A glutamate stood out in this binding site, set on a helix beside an isoleucine and one turn from an arginine and an aspartate. The target was an XRE family transcriptional regulator from Pseudomonadota, possibly a single domain of it, and the binder was a nanobody, numbered here sequentially along its chain. All structures and effects of sequence changes were computed, not measured.

Target: MMLRLWQRERGYSDTDAGAHFGVTRQTWLRWKGGAVPGPAHMIELFRDGVAQPNDFYDLPELVAPRKAA

Starting nanobody: QVQLVESGGGLVQAGGSLRLSCAASGNILSEYRVGWYRQTPGSQRELVATIEMKIGGPAGNTNYVDSVKGRFTISGDNAKNTVYLQMSSLKPEDTAVYYCNLKSADVARFILYDYWGQGTQVTVSS

This is the structural model for those sequences.
């Protein structure tokens, strides 16, 4: 997971890493465990090269239309 | 666009205090995060503290790096789009150029806006 590498390269504690994105230590730990960030944080994580989509999702090649229930 | 102006830097003795200000102007989105960063020559910019800002609401959550917890306080005035960093118990290791940064996201367009101020020098003598 790229989050762990990003943090290790910079020597950040969990507190410092979370602060970098305006989140608590607990939220940072949850993200490292695979919890999906909110959309604004995802944009930041992706644009800064801290994470990629497959850190949080099994990305499909193409999104097919969904059937009505 | 957005302009950021830092002020309040200077020379202070160890153990002293300074208050930095970051005034934001221009086309600012309704929700944004302001961060104070600092940089010494030959090093990367390092985060110090962040605050979540919301036009029309109270100042939001704050976060601090471990090295400044208990010594620095970040606060905001949403009406003025101004953020402050109160620095207390200053150490020579706090000597750096301090920059404010404003980040905001337009989620619908997948855009991250990222603005930096010019920096203000803080020098802490022993």
């Amino acid at each position: 997971m790229m989050l762990r590498l990003w943090q290790r390269e910079r020597g950040y504690s969990d507190t410092d890493a979370g602060a970098h994105f305006g989140v608590t230590r607990q939220t940072w730990l949850r993200w490292k465990g695979g919890a999906v960030p909110g959309p604004a944080h995802m944009i930041e994580l992706f644009r800064d090269g801290v994470a990629q989509p497959n850190d949080f999702y099994d990305l499909p090649e193409l999104v097919a239309p969904r059937k009505a229930a | 666009q957005v302009q950021l102006v830092e002020s309040g830097g200077g020379l202070v003795q160890a153990g002293g205090s300074l208050r930095l200000s970051c005034a934001a102007s221009g086309n600012i989105l309704s929700e944004y995060r302001v961060g104070w960063y600092r940089q010494t020559p030959g090093s990367q910019r390092e985060l110090v503290a962040t605050i979540e800002m919301k036009i029309g609401g109270p100042a939001g959550n704050t976060n601090y790096v471990d090295s400044v917890k208990g010594r620095f306080t970040i606060s905001g005035d949403n009406a003025k789009n101004t953020v402050y960093l109160q620095m207390s118990s200053l150490k020579p290791e706090d000597t750096a150029v301090y920059y404010c940064n404003l980040k905001s996201a337009d989620v619908a367009r997948f855009i991250l806006y990222d603005y930096w101020g010019q920096g203000t020098q803080v020098t802490v003598s022993s």

The glutamate, target E44, began in a salt bridge with R33 of the binder's CDR1. The binder's CDR3 lay along target P39 to R47, while its framework residues L47, N63, V65 and D66 covered the stretch from target S13 to V23.

## Step 1: V107I

The swap V107I was predicted to be neutral for binding, so the starting design remained the running best. In CDR3, valine rested against target P39, A40 and I43, and isoleucine met the same residues. This nonpolar patch apparently had room for an extra carbon but little to offer it.

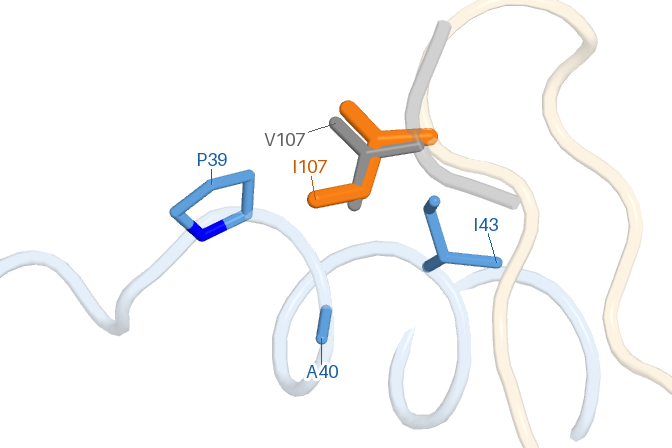
V107I beside target P39, A40 and I43, with the old side chain gray, the new one orange and target residues blue. Each close-up shows one of several predicted models, with close polar atoms joined by dashes; only those that persist from model to model count as bonds in the text.

## Step 2: A105V

A105V improved predicted affinity and became the running best. Alanine at this CDR3 position reached only target A40, whereas valine also reached I43, probably filling spare space. Nearby, binder K103 gained salt bridges to target E44 and D48, so the benefit may have been partly indirect.

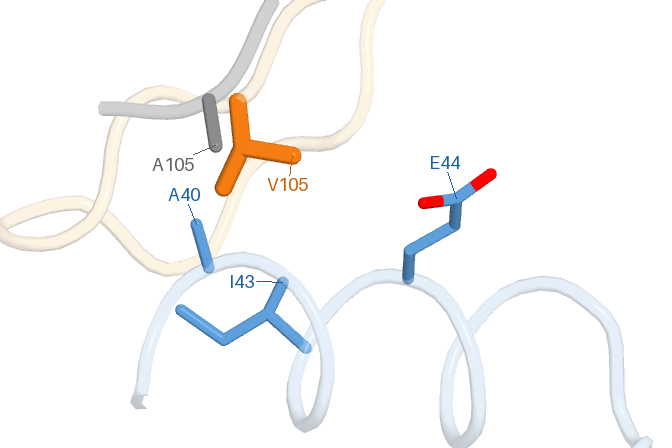
A105V with target A40, I43 and E44.

## Step 3: R33S and F110G

With R33S and F110G, the binder was modelled to hold the target far less firmly, and no reliable complex emerged. Besides its salt bridge, R33 had lain against target F21 and hydrogen-bonded to its backbone. F110, in CDR3, had contacted target I43, F46 and R47. Both swaps removed a large side chain, and their effects could not be separated.

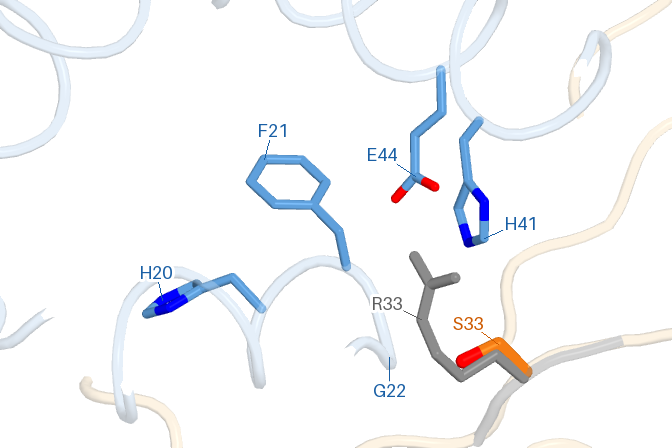
R33S laid onto the earlier pose, with target H20, F21, G22, H41 and E44.

## Step 4: V107D

The computed verdict on V107D was strongly destabilizing, with no dependable binding position. Aspartate put a charge where valine had covered target P39, A40 and I43. Burying a carboxylate costs it its water, and this patch likely offered nothing in return.

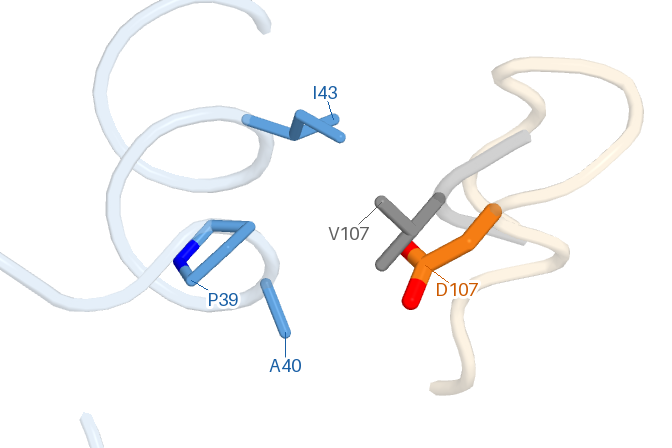
V107D laid onto the earlier pose, with target P39, A40 and I43.

## Step 5: T50Y and V107A

T50Y and V107A together greatly weakened predicted affinity and left the binder's placement uncertain. T50, in CDR2, had hydrogen-bonded to the backbone of target A19. Tyrosine may have crowded that spot, while alanine at 107 offered less surface to target P39, A40 and I43. Either could have been responsible.

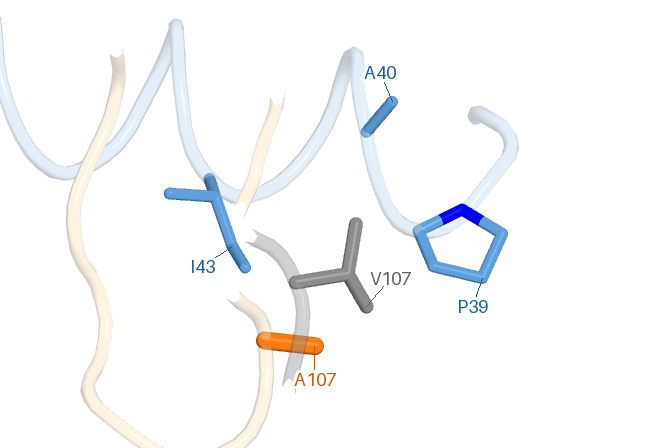
V107A with target P39, A40 and I43.

## Step 6: L112I

With L112I, the predicted hold was much weaker, and no trustworthy arrangement was found. This CDR3 leucine had leaned on target E44 and R47. Isoleucine is the same size but branches closer to the backbone, which may have disturbed the loop; the contacts alone did not explain so large a drop.

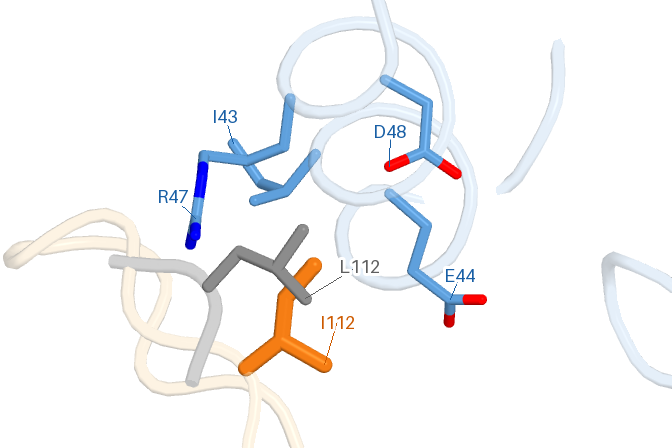
L112I with target I43, E44, R47 and D48.

## Step 7: F110D

F110D was modelled as severely destabilizing, leaving no credible complex. Phenylalanine had lain against target I43, F46 and R47, with a backbone hydrogen bond to R47. Although aspartate could in principle pair with that arginine, a charge beside I43 and F46 was probably too costly.

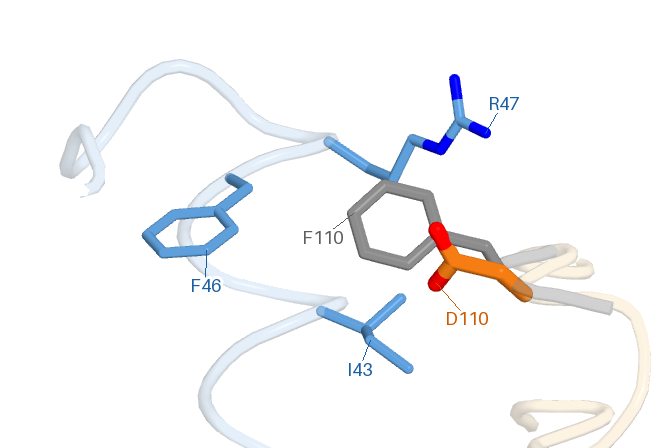
F110D laid onto the earlier pose, with target I43, F46 and R47.

## Step 8: R33G

R33G sharply lowered predicted affinity, and the binder had no convincing placement. Glycine could supply neither the salt bridge to target E44 nor the side-chain contacts with F21. Losing this arginine was therefore damaging even with binder F110 intact.

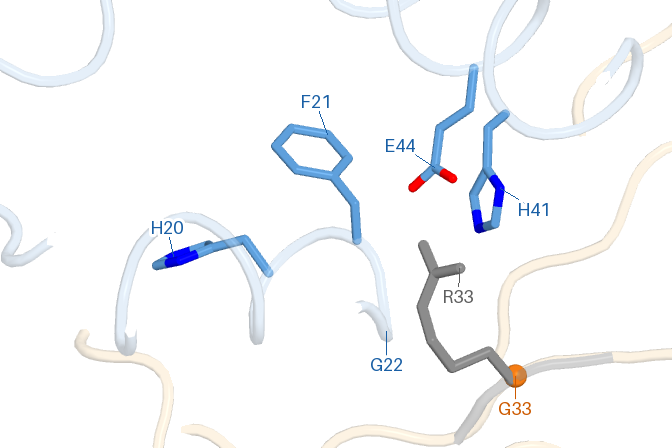
R33G laid onto the earlier pose, with target H20, F21, G22, H41 and E44.

## Step 9: T50R

With T50R, the modelled grip was far looser. Arginine traded threonine's hydrogen bond to target A19 for contact with H20. Binder R33 gained a hydrogen bond to target H41 but no longer nestled against F21, and binder N63 lost its hydrogen bond to target G22 and its contact with V23. The long side chain seemed to have displaced its neighbours.

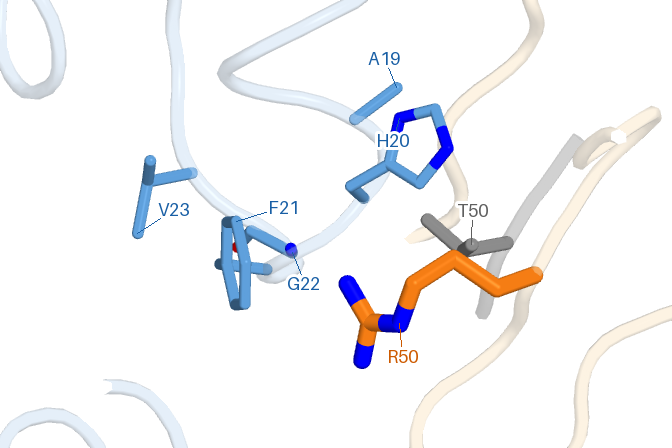
T50R with target A19, H20, F21, G22 and V23.

## Step 10: V105S and F110Y

The pair V105S and F110Y was predicted to destabilize binding. Serine only grazed target A40 and lost I43, while tyrosine kept I43 but gave up F46 and R47. Binder K103's salt bridges and T50's hydrogen bond also disappeared. Added polarity may have loosened the fit, though neither swap was tested alone.

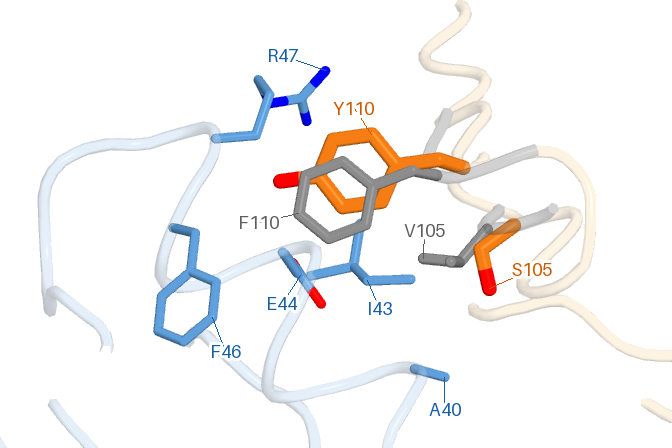
F110Y and V105S with target A40, I43, E44, F46 and R47.

## Step 11: V105M

V105M cut predicted affinity steeply and gave no reliable complex. Methionine is nonpolar like valine, but longer and more flexible. The space by target A40 and I43, which had favored valine over alanine, seemed to suit only a compact side chain.

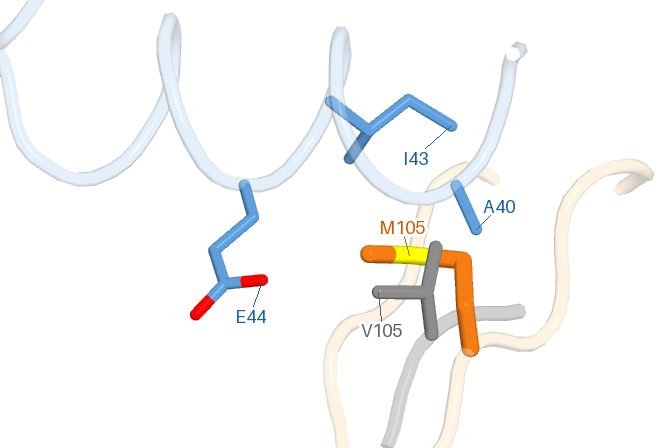
V105M with target A40, I43 and E44.

## Step 12: L112H

With L112H, the binder was expected to hold the target less firmly. Histidine kept leucine's contacts with target E44 and R47 and added a hydrogen bond to D48. However, binder K103 lost its salt bridges to E44 and D48, a cost that plausibly outweighed the new bond.

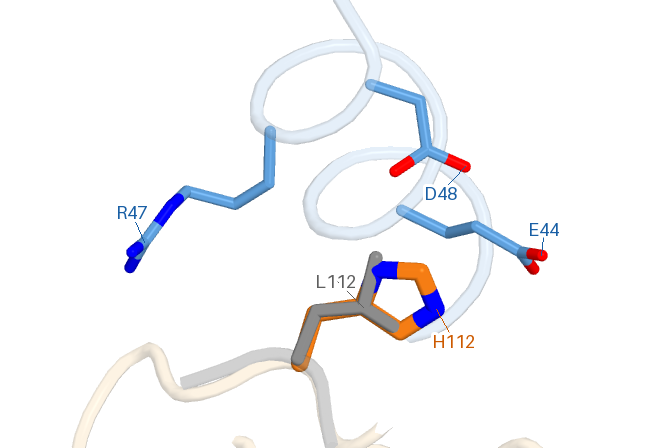
L112H with target E44, R47 and D48.

## Step 13: E52L and K103R

E52L and K103R together were predicted to stabilize binding, and both entered the running best. In CDR2, E52 had only brushed target F21 and G22, and leucine made no lasting contact. In CDR3, arginine kept lysine's salt bridges to target E44 and D48 and also settled against E44, while binder F110 lost some contact with target R47. Arginine's broad charged group may have suited the acidic pair, but removing the glutamate could also have helped.

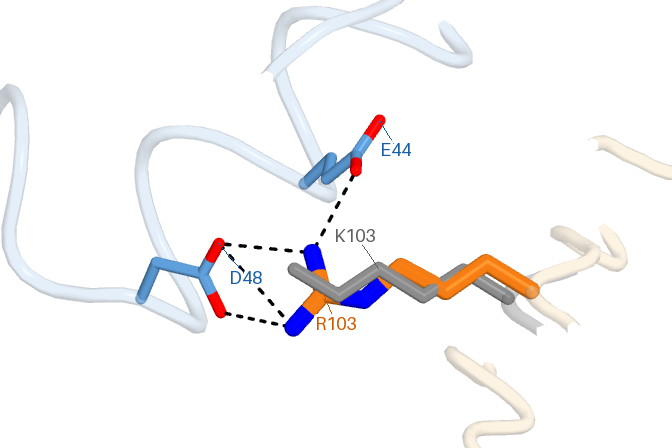
K103R with target E44 and D48.

## Step 14: R33Y

R33Y greatly reduced predicted affinity, leaving the binding position unresolved. Tyrosine offered bulk and a hydroxyl, but no positive charge for target E44. Arginine's combination of charge, reach and hydrogen bonding to the target F21 backbone seemed to matter more than size.

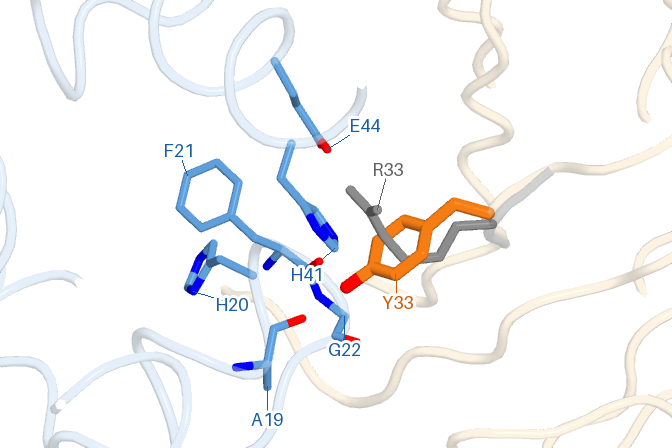
R33Y laid onto the earlier pose, with target A19, H20, F21, G22, H41 and E44.

## Step 15: T50D

With T50D, the computed hold was far weaker, and no dependable complex formed. By now T50 made only glancing contact with target A19 and G22, so lost contacts explained little. A negative charge near backbone carbonyls may have been unwelcome, or the swap may have unsettled the binder itself.

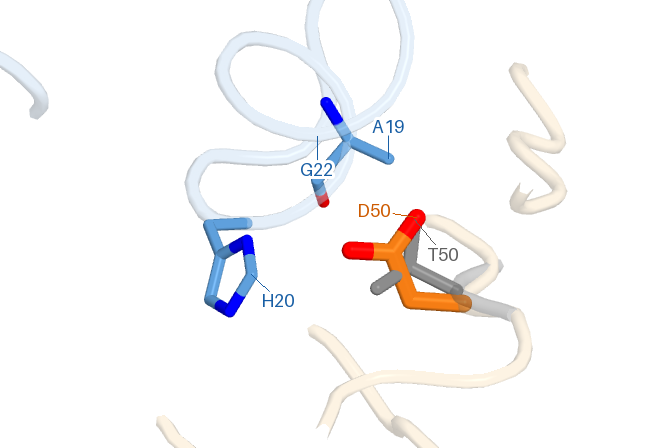
T50D laid onto the earlier pose, with target A19, H20 and G22.

## Step 16: F110A

F110A came out neutral for predicted binding and was not carried forward. Alanine preserved both the contact with target I43 and the backbone hydrogen bond to R47. The ring thus looked dispensable in this design, suggesting that the trouble with aspartate had been its charge more than its size.

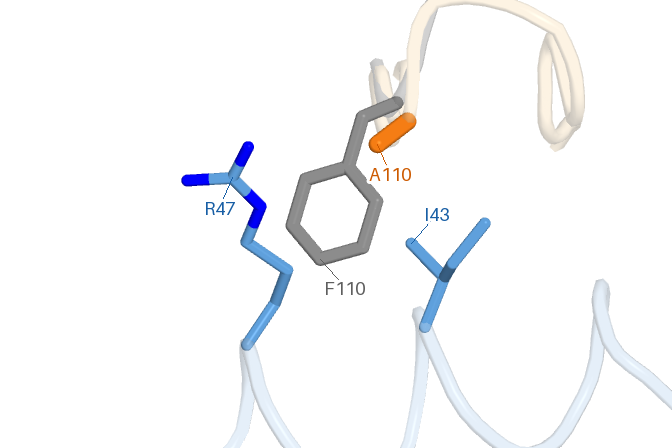
F110A with target I43 and R47.

## Step 17: L112Q

L112Q raised predicted affinity and became the running best. Leucine had by then contacted only target R47; glutamine lay along both E44 and R47 and hydrogen-bonded to D48. Binder R33 also gained contact with target G22, and V105 with E44. Unlike histidine earlier, the flexible amide reached D48 with the salt bridges from position 103 intact, although that residue was now arginine.

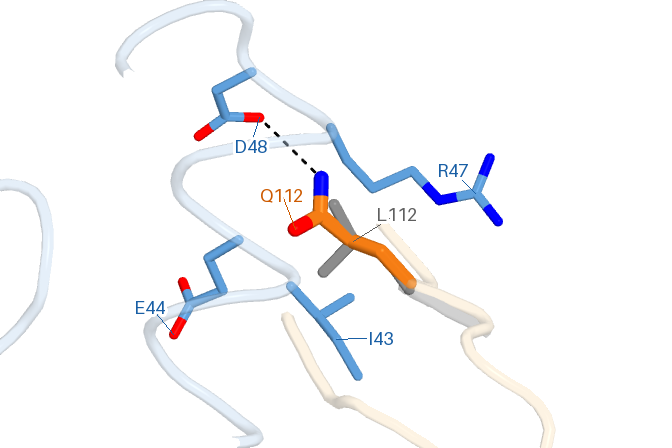
L112Q with target I43, E44, R47 and D48.

## What the target wants

The best design overall carried E52L, K103R, A105V and L112Q. It was predicted to bind far better than the start, with moderate confidence in the modelled interface.

Final nanobody: QVQLVESGGGLVQAGGSLRLSCAASGNILSEYRVGWYRQTPGSQRELVATILMKIGGPAGNTNYVDSVKGRFTISGDNAKNTVYLQMSSLKPEDTAVYYCNLRSVDVARFIQYDYWGQGTQVTVSS

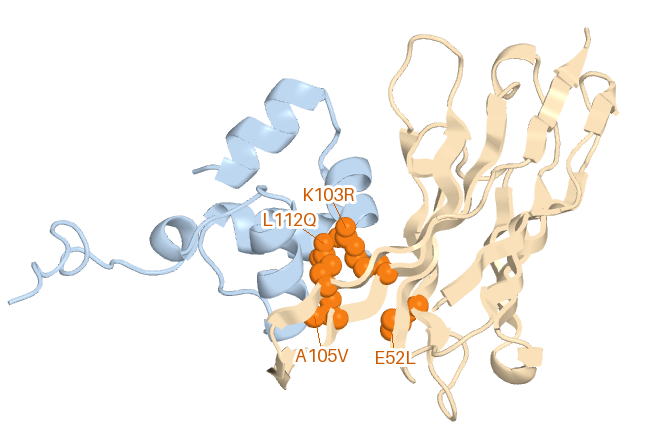
The final complex, with the target pale blue, the binder pale orange and side chains that differ from the start as orange spheres.

The predictions favored positive charge around target E44 and D48: arginine at binder 33, bridging E44 and the F21 backbone, and a basic residue at 103, with glutamine at 112 adding a hydrogen bond to D48. Over target P39, A40 and I43 they favored compact nonpolar side chains, valine at 105 and valine or isoleucine at 107. At 110, phenylalanine or alanine served, with the backbone bonding to target R47. The small, neutral T50 was best left alone, and the framework contacts from L47, N63, V65 and D66 were retained but never tested.

The predictions argued against replacing R33, placing aspartate at 50, 107 or 110, putting long side chains at 50 or 105, and using isoleucine or histidine at 112. A new hydrogen bond did not appear to be worth the loss of the contacts around it.